Q: The target is isoform 2 of the co-chaperone p23-2 from rosids: MSRNPEVLWAQRSDKVYLTVALPDAKDISVKCEPQGLFSFSALGAQGERFEFSLELYGKIMTEYRKNVGLRNIIFSIQKEERSWWTRLLKSEEKPAPYIKVDWNKWCDEDEEVNCKS

The starting antibody Fv, numbered sequentially along each chain, is: VH: EVQLVQSGAEVKKPGSSVKVSCKASGGFFKDLIISWVRQAPGQGLEWMGAIATILDQTNYAQKFQGRVTITADESTSTAYMELSSLRSEDTAVYYCARAAIWILDRRYWGQGTLVTVSS VL: NFMLTQPHSVSESPGKTVTISCTRSSGSIRDGPVQWYQQRPGSAPTTVIYENKRRPSGVPDRFSGSIDSSSNSASLTISGLKTEDEADYYCQSLGGSILTTVFGGGTKLTVL

Predicted starting complex, target first:
């Protein structure tokens, strides 16, 4: 039985940040496809399986950056076209409860250069 | 169905303040971004500012900075816009509009509140 | 920090096609999705186009939107024009902030 980790998101004009709140993650597997598919799976500290799959609003590059910390994993996903997205997901429905806005990374376009990373 | 219901029309004197309310019904108030837009007679739409209700975080148009205050009361699901130091050119219909934080380009508008500033 | 410029008015006969332009003064029209609102006299605006070209449920397919990077503009096109389409039309884009909104000056459409 797999579970969904909490996923926090934020964006810039050229990228999406996904922060996966999963401490001590092991066996991290990611699928990142240009049409906007981002799939994640990993084992938690107790060996539990965590996974999710998102169909993102727009097209993305297949290469991404990953930063694995003690409490979370931060993905930086490059957008194919520079644009602000009005939502994270292609679907217009309310996202699943495990998907939340990352207010700590939220940055206005005019202040993009000055936002702390 | 989510609706925005605004307070009634007001007549104000120059130099005074007005506070317009915008009650959201339906949906979860913390999921909303509430924007305020005004329209003077015969004129276009003018954005005044917005609030992200979950963090009580606001952004104001520079023209109104220092005169406008946008707040939200989670317990009543009501947003407020207060405009101070009123002048005759502030006569307008004041609209609130909302978007859910997950879909920012879909806006639903309140019915509008006429504020008339006259001596 | 940009402006959206629309023609002040356009007119056309029923059954014909009209196009309303929305030109961005600085930065790229592609830097944020463009919305179009219809406003009839005495009423609040309603969305007829979002995300450059998408229609909300209930908006007829004779309403269409497009963007053109070379002219740095968006367009609202209404085909098969009906008298009920007579209204003011506003384009809108997110400003330099997702909380910040820029409106075009509005276009009065007259159906004669």
């Amino acid at each position: 039985m797999s579970r969904n980790p909490e996923v926090l998101w934020a964006q810039r004009s050229d990228k999406v940040y996904l922060t996966v709140a999963l401490p001590d993650a092991k066996d991290i597997s990611v699928k990142c496809e240009p049409q906007g598919l981002f799939s994640f799976s990993a084992l938690g500290a107790q060996g539990e399986r965590f996974e999710f799959s998102l169909e993102l609003y727009g097209k993305i590059m297949t290469e991404y950056r990953k930063n694995v910390g003690l409490r979370n994993i931060i993905f930086s996903i490059q957008k194919e076209e520079r644009s602000w997205w009005t939502r994270l997901l292609k679907s217009e429905e309310k996202p699943a409860p495990y998907i939340k806005v990352d207010w700590n990374k939220w940055c206005d376009e005019d202040e993009e250069v000055n936002c702390k990373s | 169905e989510v609706q925005l219901v605004q307070s009634g029309a007001e007549v104000k004197k120059p130099g005074s303040s007005v506070k317009v309310s915008c009650k959201a019904s339906g949906g979860f108030f913390k999921d909303l971004i509430i924007s305020w837009v005004r329209q003077a007679p015969g004129q276009g739409l003018e954005w005044m500012g917005a609030i992200a209700t979950i963090l009580d975080q606001t952004n104001y148009a520079q023209k109104f900075q220092g005169r406008v205050t946008i707040t939200a009361d989670e317990s009543t699901s009501t947003a407020y816009m207060e405009l101070s130091s009123l002048r005759s050119e502030d006569t307008a219909v004041y609209y609130c509009a909302r978007a859910a934080i997950w879909i920012l380009d879909r806006r639903y508008w309140g019915q509008g509140t006429l504020v008339t500033v006259s001596s | 920090n940009f402006m959206l410029t629309q023609p002040h008015s356009v007119s056309e006969s029923p059954g014909k096609t009209v196009t309303i332009s929305c030109t961005r003064s600085s930065g790229s029209i592609r830097d944020g999705p463009v919305q179009w609102y219809q406003q009839r006299p005495g009423s609040a605006p309603t969305t007829v186009i979002y995300e450059n070209k998408r229609r909300p449920s209930g908006v007829p397919d004779r309403f269409s939107g497009s963007i053109d990077s070379s002219s740095n503009s968006a367009s609202l096109t209404i085909s098969g024009l009906k008298t009920e389409d007579e209204a003011d039309y506003y384009c809108q884009s997110l400003g330099g902030s997702i909380l910040t909104t820029v409106f075009g000056g509005g276009t009065k459409l007259t159906v004669l």

A: All structures and outcomes here are computed predictions, not experimental measurements.

Q: What happens with alanine in place of light Tyr50?

A: Predicted binding is weaker. This framework tyrosine lies against target Glu92 and hydrogen-bonds to it. Alanine has neither the ring nor the hydroxyl, which may explain the loss, though the design has no reliable pose to check.

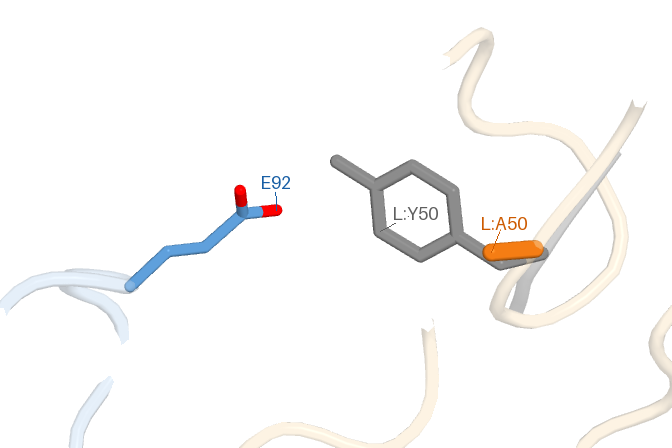
Alanine in place of light Tyr50 near target Glu92, overlaid on the parent's pose, with the old side chain gray, the new one orange and the target blue. In every panel, a dashed line is a polar contact in that particular model; the text follows the consensus of the predictions, so the two can differ.

Q: How about glutamate in place of heavy Trp102, tyrosine in place of light Pro33 and histidine in place of light Tyr50?

A: Together they weaken predicted binding. In the parent, the tryptophan rests on target Lys94 and Pro95, the proline on target Thr86 and the tyrosine on target Glu92. The new contacts are uncertain, and no single mutation can be blamed.

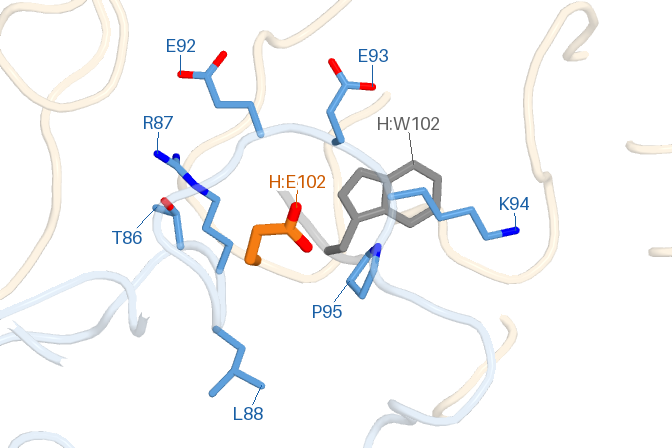
Glutamate in place of heavy Trp102, overlaid on the parent's pose near target Lys94 and Pro95.

Q: And arginine in place of heavy Ile103, with leucine in place of heavy Asp105?

A: Predicted binding is again weaker. The parent's isoleucine touches target Glu92, while its aspartate hydrogen-bonds to target Thr86. A leucine side chain cannot make that bond, but without a dependable pose this is only a possible cause.

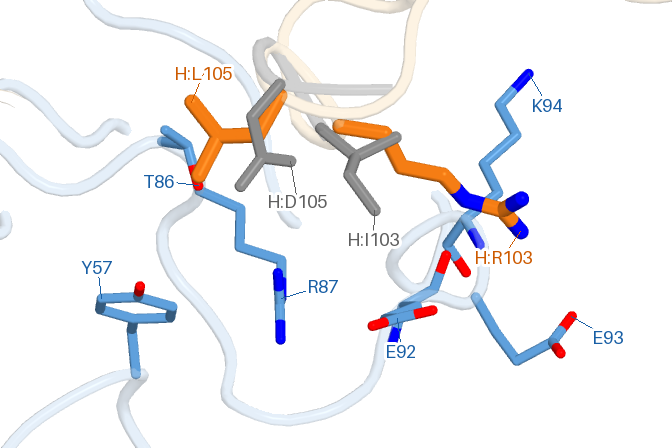
Arginine in place of heavy Ile103 and leucine in place of heavy Asp105, overlaid on the parent's pose near target Thr86, Arg87 and Glu92.

Q: What does asparagine in place of heavy Leu104 do?

A: It makes predicted binding weaker. This CDR-H3 leucine meets target Thr86 through both packing and a hydrogen bond between backbones. Asparagine could in principle keep the bond, so the nonpolar side chain probably matters, although the design cannot be placed with confidence.

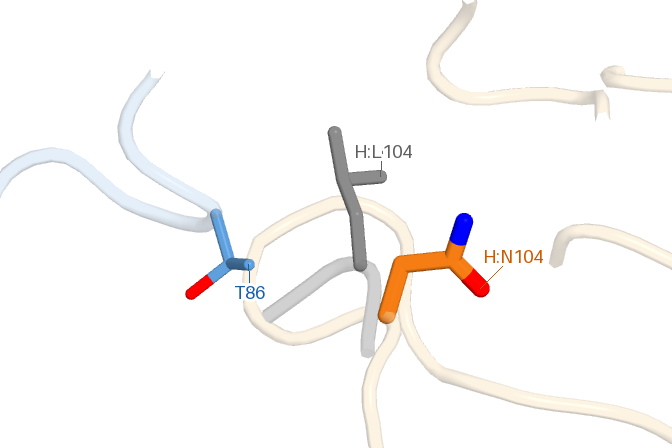
Asparagine in place of heavy Leu104, beside target Thr86.

Q: What about glutamine in place of heavy Trp102 and arginine in place of light Gly96?

A: The pair gives weaker predicted binding and no trustworthy pose. Glutamine removes the broad ring covering target Lys94 and Pro95. The glycine's backbone bonds to that of target Glu109, an approach arginine might obstruct despite its complementary charge. Either mutation could be responsible.

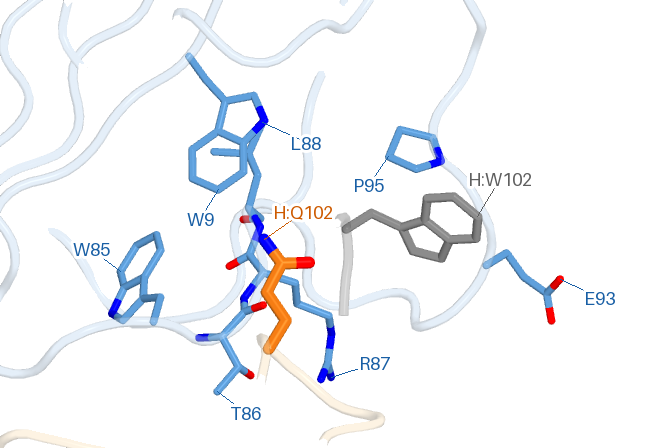
Glutamine in place of heavy Trp102, overlaid on the parent's pose near target Glu93 and Pro95.

Q: How does asparagine in place of heavy Ile103 fare?

A: Predicted binding is stronger, and this design becomes the parent. Where isoleucine touched target Glu92, asparagine lies against target Arg87. Heavy Asp105 also gains a salt bridge to that arginine, and heavy Ile101 reaches target Trp103 and Trp106. A small polar residue may suit these charged surroundings and let the whole loop settle differently.

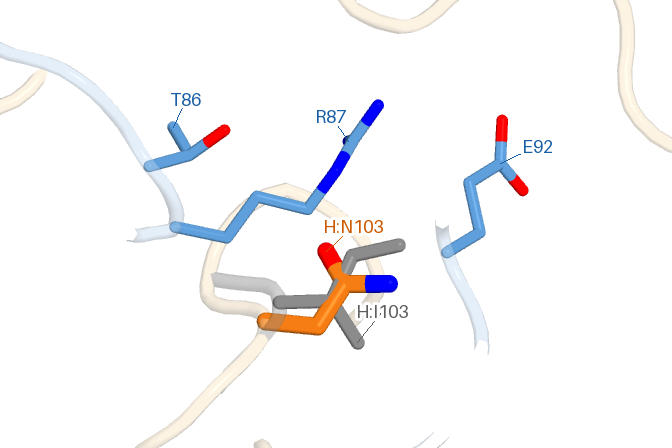
Asparagine in place of heavy Ile103, among target Thr86, Arg87 and Glu92.

Q: What comes of tyrosine in place of heavy Gln57, alanine in place of light Arg54 and tyrosine in place of light Ile98?

A: Predicted binding is much stronger, so all three carry forward. Heavy Gln57 only grazed the target, whereas the tyrosine leans on target Asn114. Light Tyr98 keeps the isoleucine's contact with target Trp106. Light Ala54 gives up a salt bridge to target Glu92, and heavy Ile101 and Asp105 lose their packing on target Trp103 and Thr86, respectively. Added aromatic surface may help, but these contacts do not explain so large a gain.

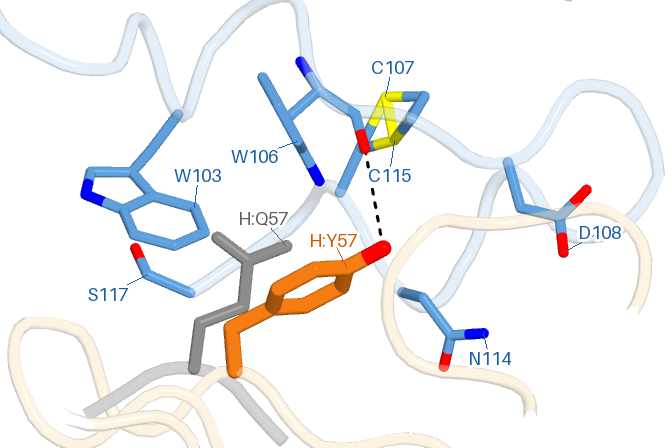
Tyrosine in place of heavy Gln57, with target Trp103, Trp106 and Asn114.

Q: Suppose there is valine in place of light Leu94?

A: That design is predicted to bind more weakly. Both residues touch target Thr86. Elsewhere, light Ser97 gains a hydrogen bond to target Asp108 and light Tyr98 meets target Val101, but light Asp31 comes close to target Glu109. Repulsion between those last two, or a poorer fit of the shorter valine, may outweigh the gains.

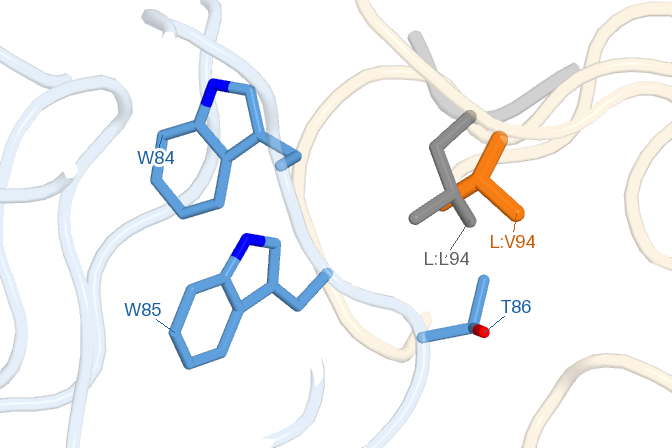
Valine in place of light Leu94, near target Trp84, Trp85 and Thr86.

Q: What about threonine in place of heavy Ile54, glutamine in place of heavy Trp102 and tyrosine in place of light Glu51?

A: Predicted binding is far weaker. In the parent, the isoleucine sits on target Trp103, the tryptophan spans target Glu93 to Pro95, and the glutamate forms a salt bridge with target Arg87. Removing nonpolar surface and a charge pair together plausibly undermines three patches, but no reliable pose emerges to confirm it.

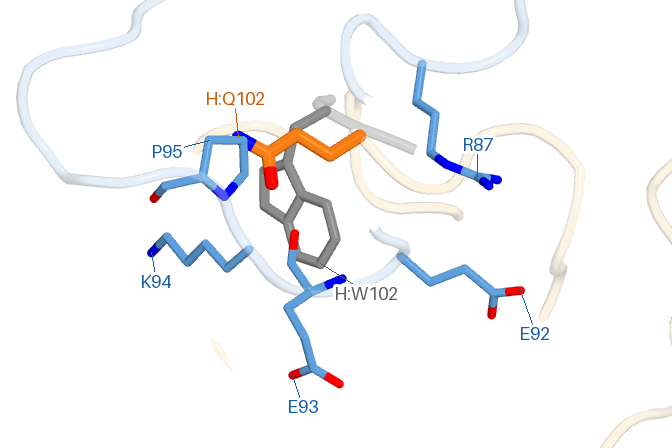
Glutamine in place of heavy Trp102, overlaid on the parent's pose beside target Glu93, Lys94 and Pro95.

Q: And leucine in place of light Asp31, with isoleucine back in place of light Tyr98?

A: Predicted binding is about the same, so the parent stays. Leucine keeps the backbone hydrogen bonds to target Ser83 and Trp84 and adds contact with target Arg82. Isoleucine touches target Trp84 as well as Trp106, while light Leu94 slips off target Thr86. The mutations may offset each other, or both may be tolerated.

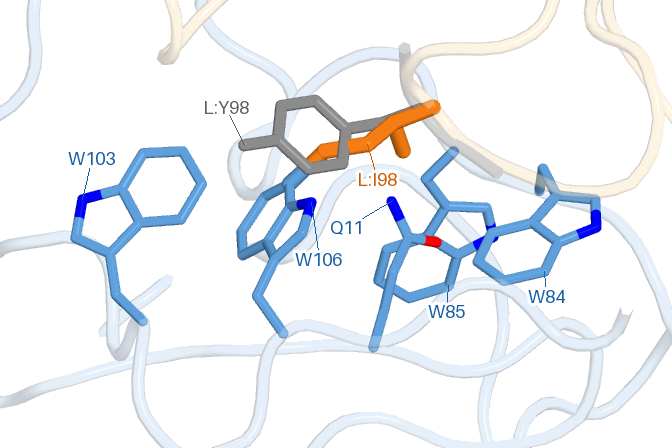
Isoleucine in place of light Tyr98, with target Trp84, Trp103 and Trp106.

Q: What follows from glycine in place of heavy Asp105 and arginine in place of light Gly32?

A: Stronger predicted binding makes this the new parent. Light Gly32 hardly reached the target, but arginine forms a salt bridge with target Glu109. Heavy Gly105 surrenders the aspartate's bonds to target Thr86 and Arg87, while light Glu51 picks up a hydrogen bond to that threonine and heavy Ile101 regains target Trp103. The new charge pair is a plausible contributor, though neither mutation appears alone.

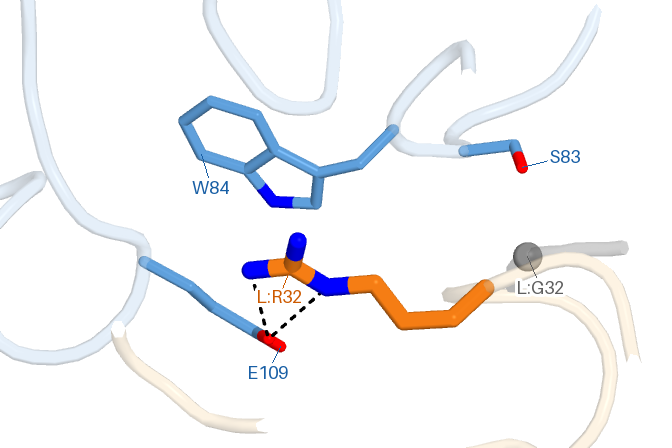
Arginine in place of light Gly32, near target Ser83, Trp84 and Glu109.

Q: How about leucine in place of heavy Ala52 and lysine in place of light Tyr98?

A: Predicted binding strengthens, and both are kept. The alanine had no consistent contact in the parent, whereas leucine reaches target Trp103 and Trp106, with heavy Leu55 and Tyr57 joining it on the latter. Lysine retains the tyrosine's contacts with target Trp106 and Asp108, adding target Cys107 and a backbone hydrogen bond to that aspartate. Fuller coverage of the tryptophans and positive charge near an acidic stretch may both help.

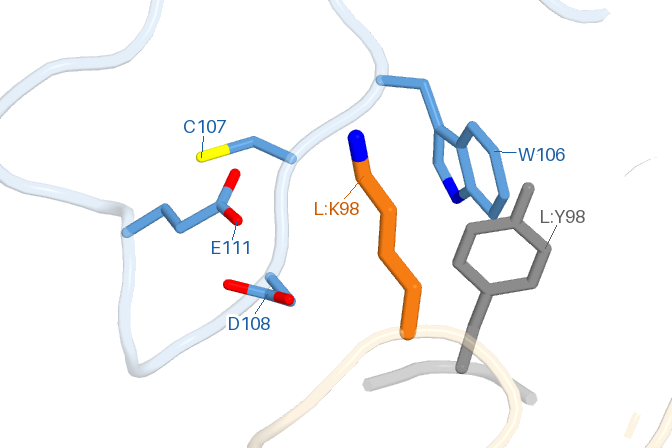
Lysine in place of light Tyr98 near target Trp106, Cys107 and Asp108, with the earlier binder overlaid on the new pose.

Q: What happens with lysine in place of light Arg32 and glycine in place of light Tyr50?

A: Predicted binding is essentially unchanged, and neither is adopted. Lysine preserves the salt bridge to target Glu109, while glycine loses the tyrosine's hold on target Glu92. Since alanine there hurt the starting design, the tyrosine may matter less in this parent, or the lysine may compensate.

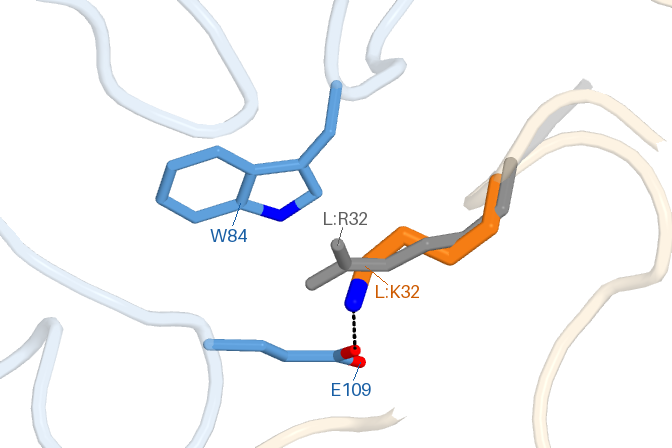
Lysine in place of light Arg32, beside target Trp84 and Glu109.

Q: And lysine in place of light Arg32 with asparagine in place of light Pro33?

A: This combination has weaker predicted binding. Asparagine still touches target Thr86, but the lysine now meets target Glu109 without a salt bridge. Light Asp31 loses its bond to target Ser83, and heavy Leu52 and Leu55 leave target Trp106. The same lysine kept its bridge in the previous design, suggesting that the rigid proline holds CDR-L1 in a useful shape.

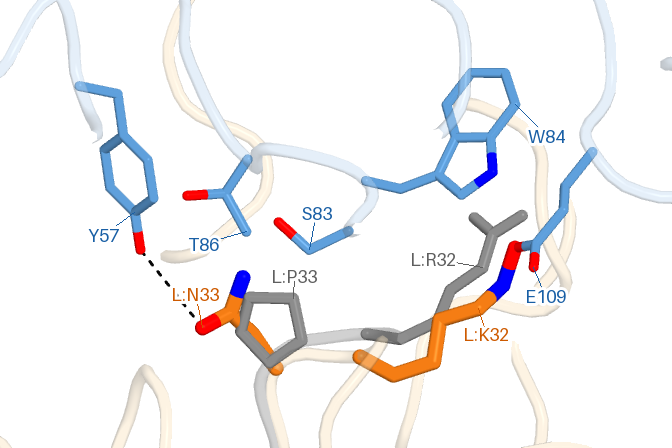
Asparagine in place of light Pro33 and lysine in place of light Arg32, with target Trp84, Thr86 and Glu109.

Q: Which design ranks highest overall?

A: The one that adds heavy Leu52 and light Lys98, with predicted binding far stronger than the start's. It also carries heavy Tyr57, Asn103 and Gly105, and light Arg32 and Ala54: VH: EVQLVQSGAEVKKPGSSVKVSCKASGGFFKDLIISWVRQAPGQGLEWMGAILTILDYTNYAQKFQGRVTITADESTSTAYMELSSLRSEDTAVYYCARAAIWNLGRRYWGQGTLVTVSS VL: NFMLTQPHSVSESPGKTVTISCTRSSGSIRDRPVQWYQQRPGSAPTTVIYENKARPSGVPDRFSGSIDSSSNSASLTISGLKTEDEADYYCQSLGGSKLTTVFGGGTKLTVL

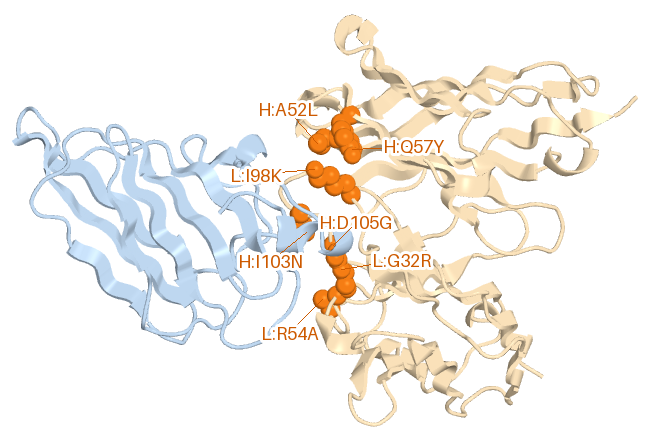
The whole final complex, with the target pale blue, the binder pale orange and side chains that differ from the start as orange spheres.

Q: What does this target want from a binder?

A: The predictions favor nonpolar or aromatic side chains at heavy 52, 54, 55, 57 and 101, covering target Trp103 and Trp106. They also favor tryptophan at heavy 102 over target Lys94 and Pro95, leucine at heavy 104 against target Thr86, and a small polar residue at heavy 103. On the light chain, they prefer positive residues at 32 and 98 near target Asp108 and Glu109, with Glu51 facing target Arg87. Backbone hydrogen bonds from light 30, 31 and 96 round out the interface.

They argue against asparagine at heavy 104, shortening light Leu94, and replacing heavy Trp102 or light Pro33, while the cost of losing light Tyr50 seems to depend on context. Many of these preferences rest on combined mutations or modelled contacts alone, so each position's share remains uncertain.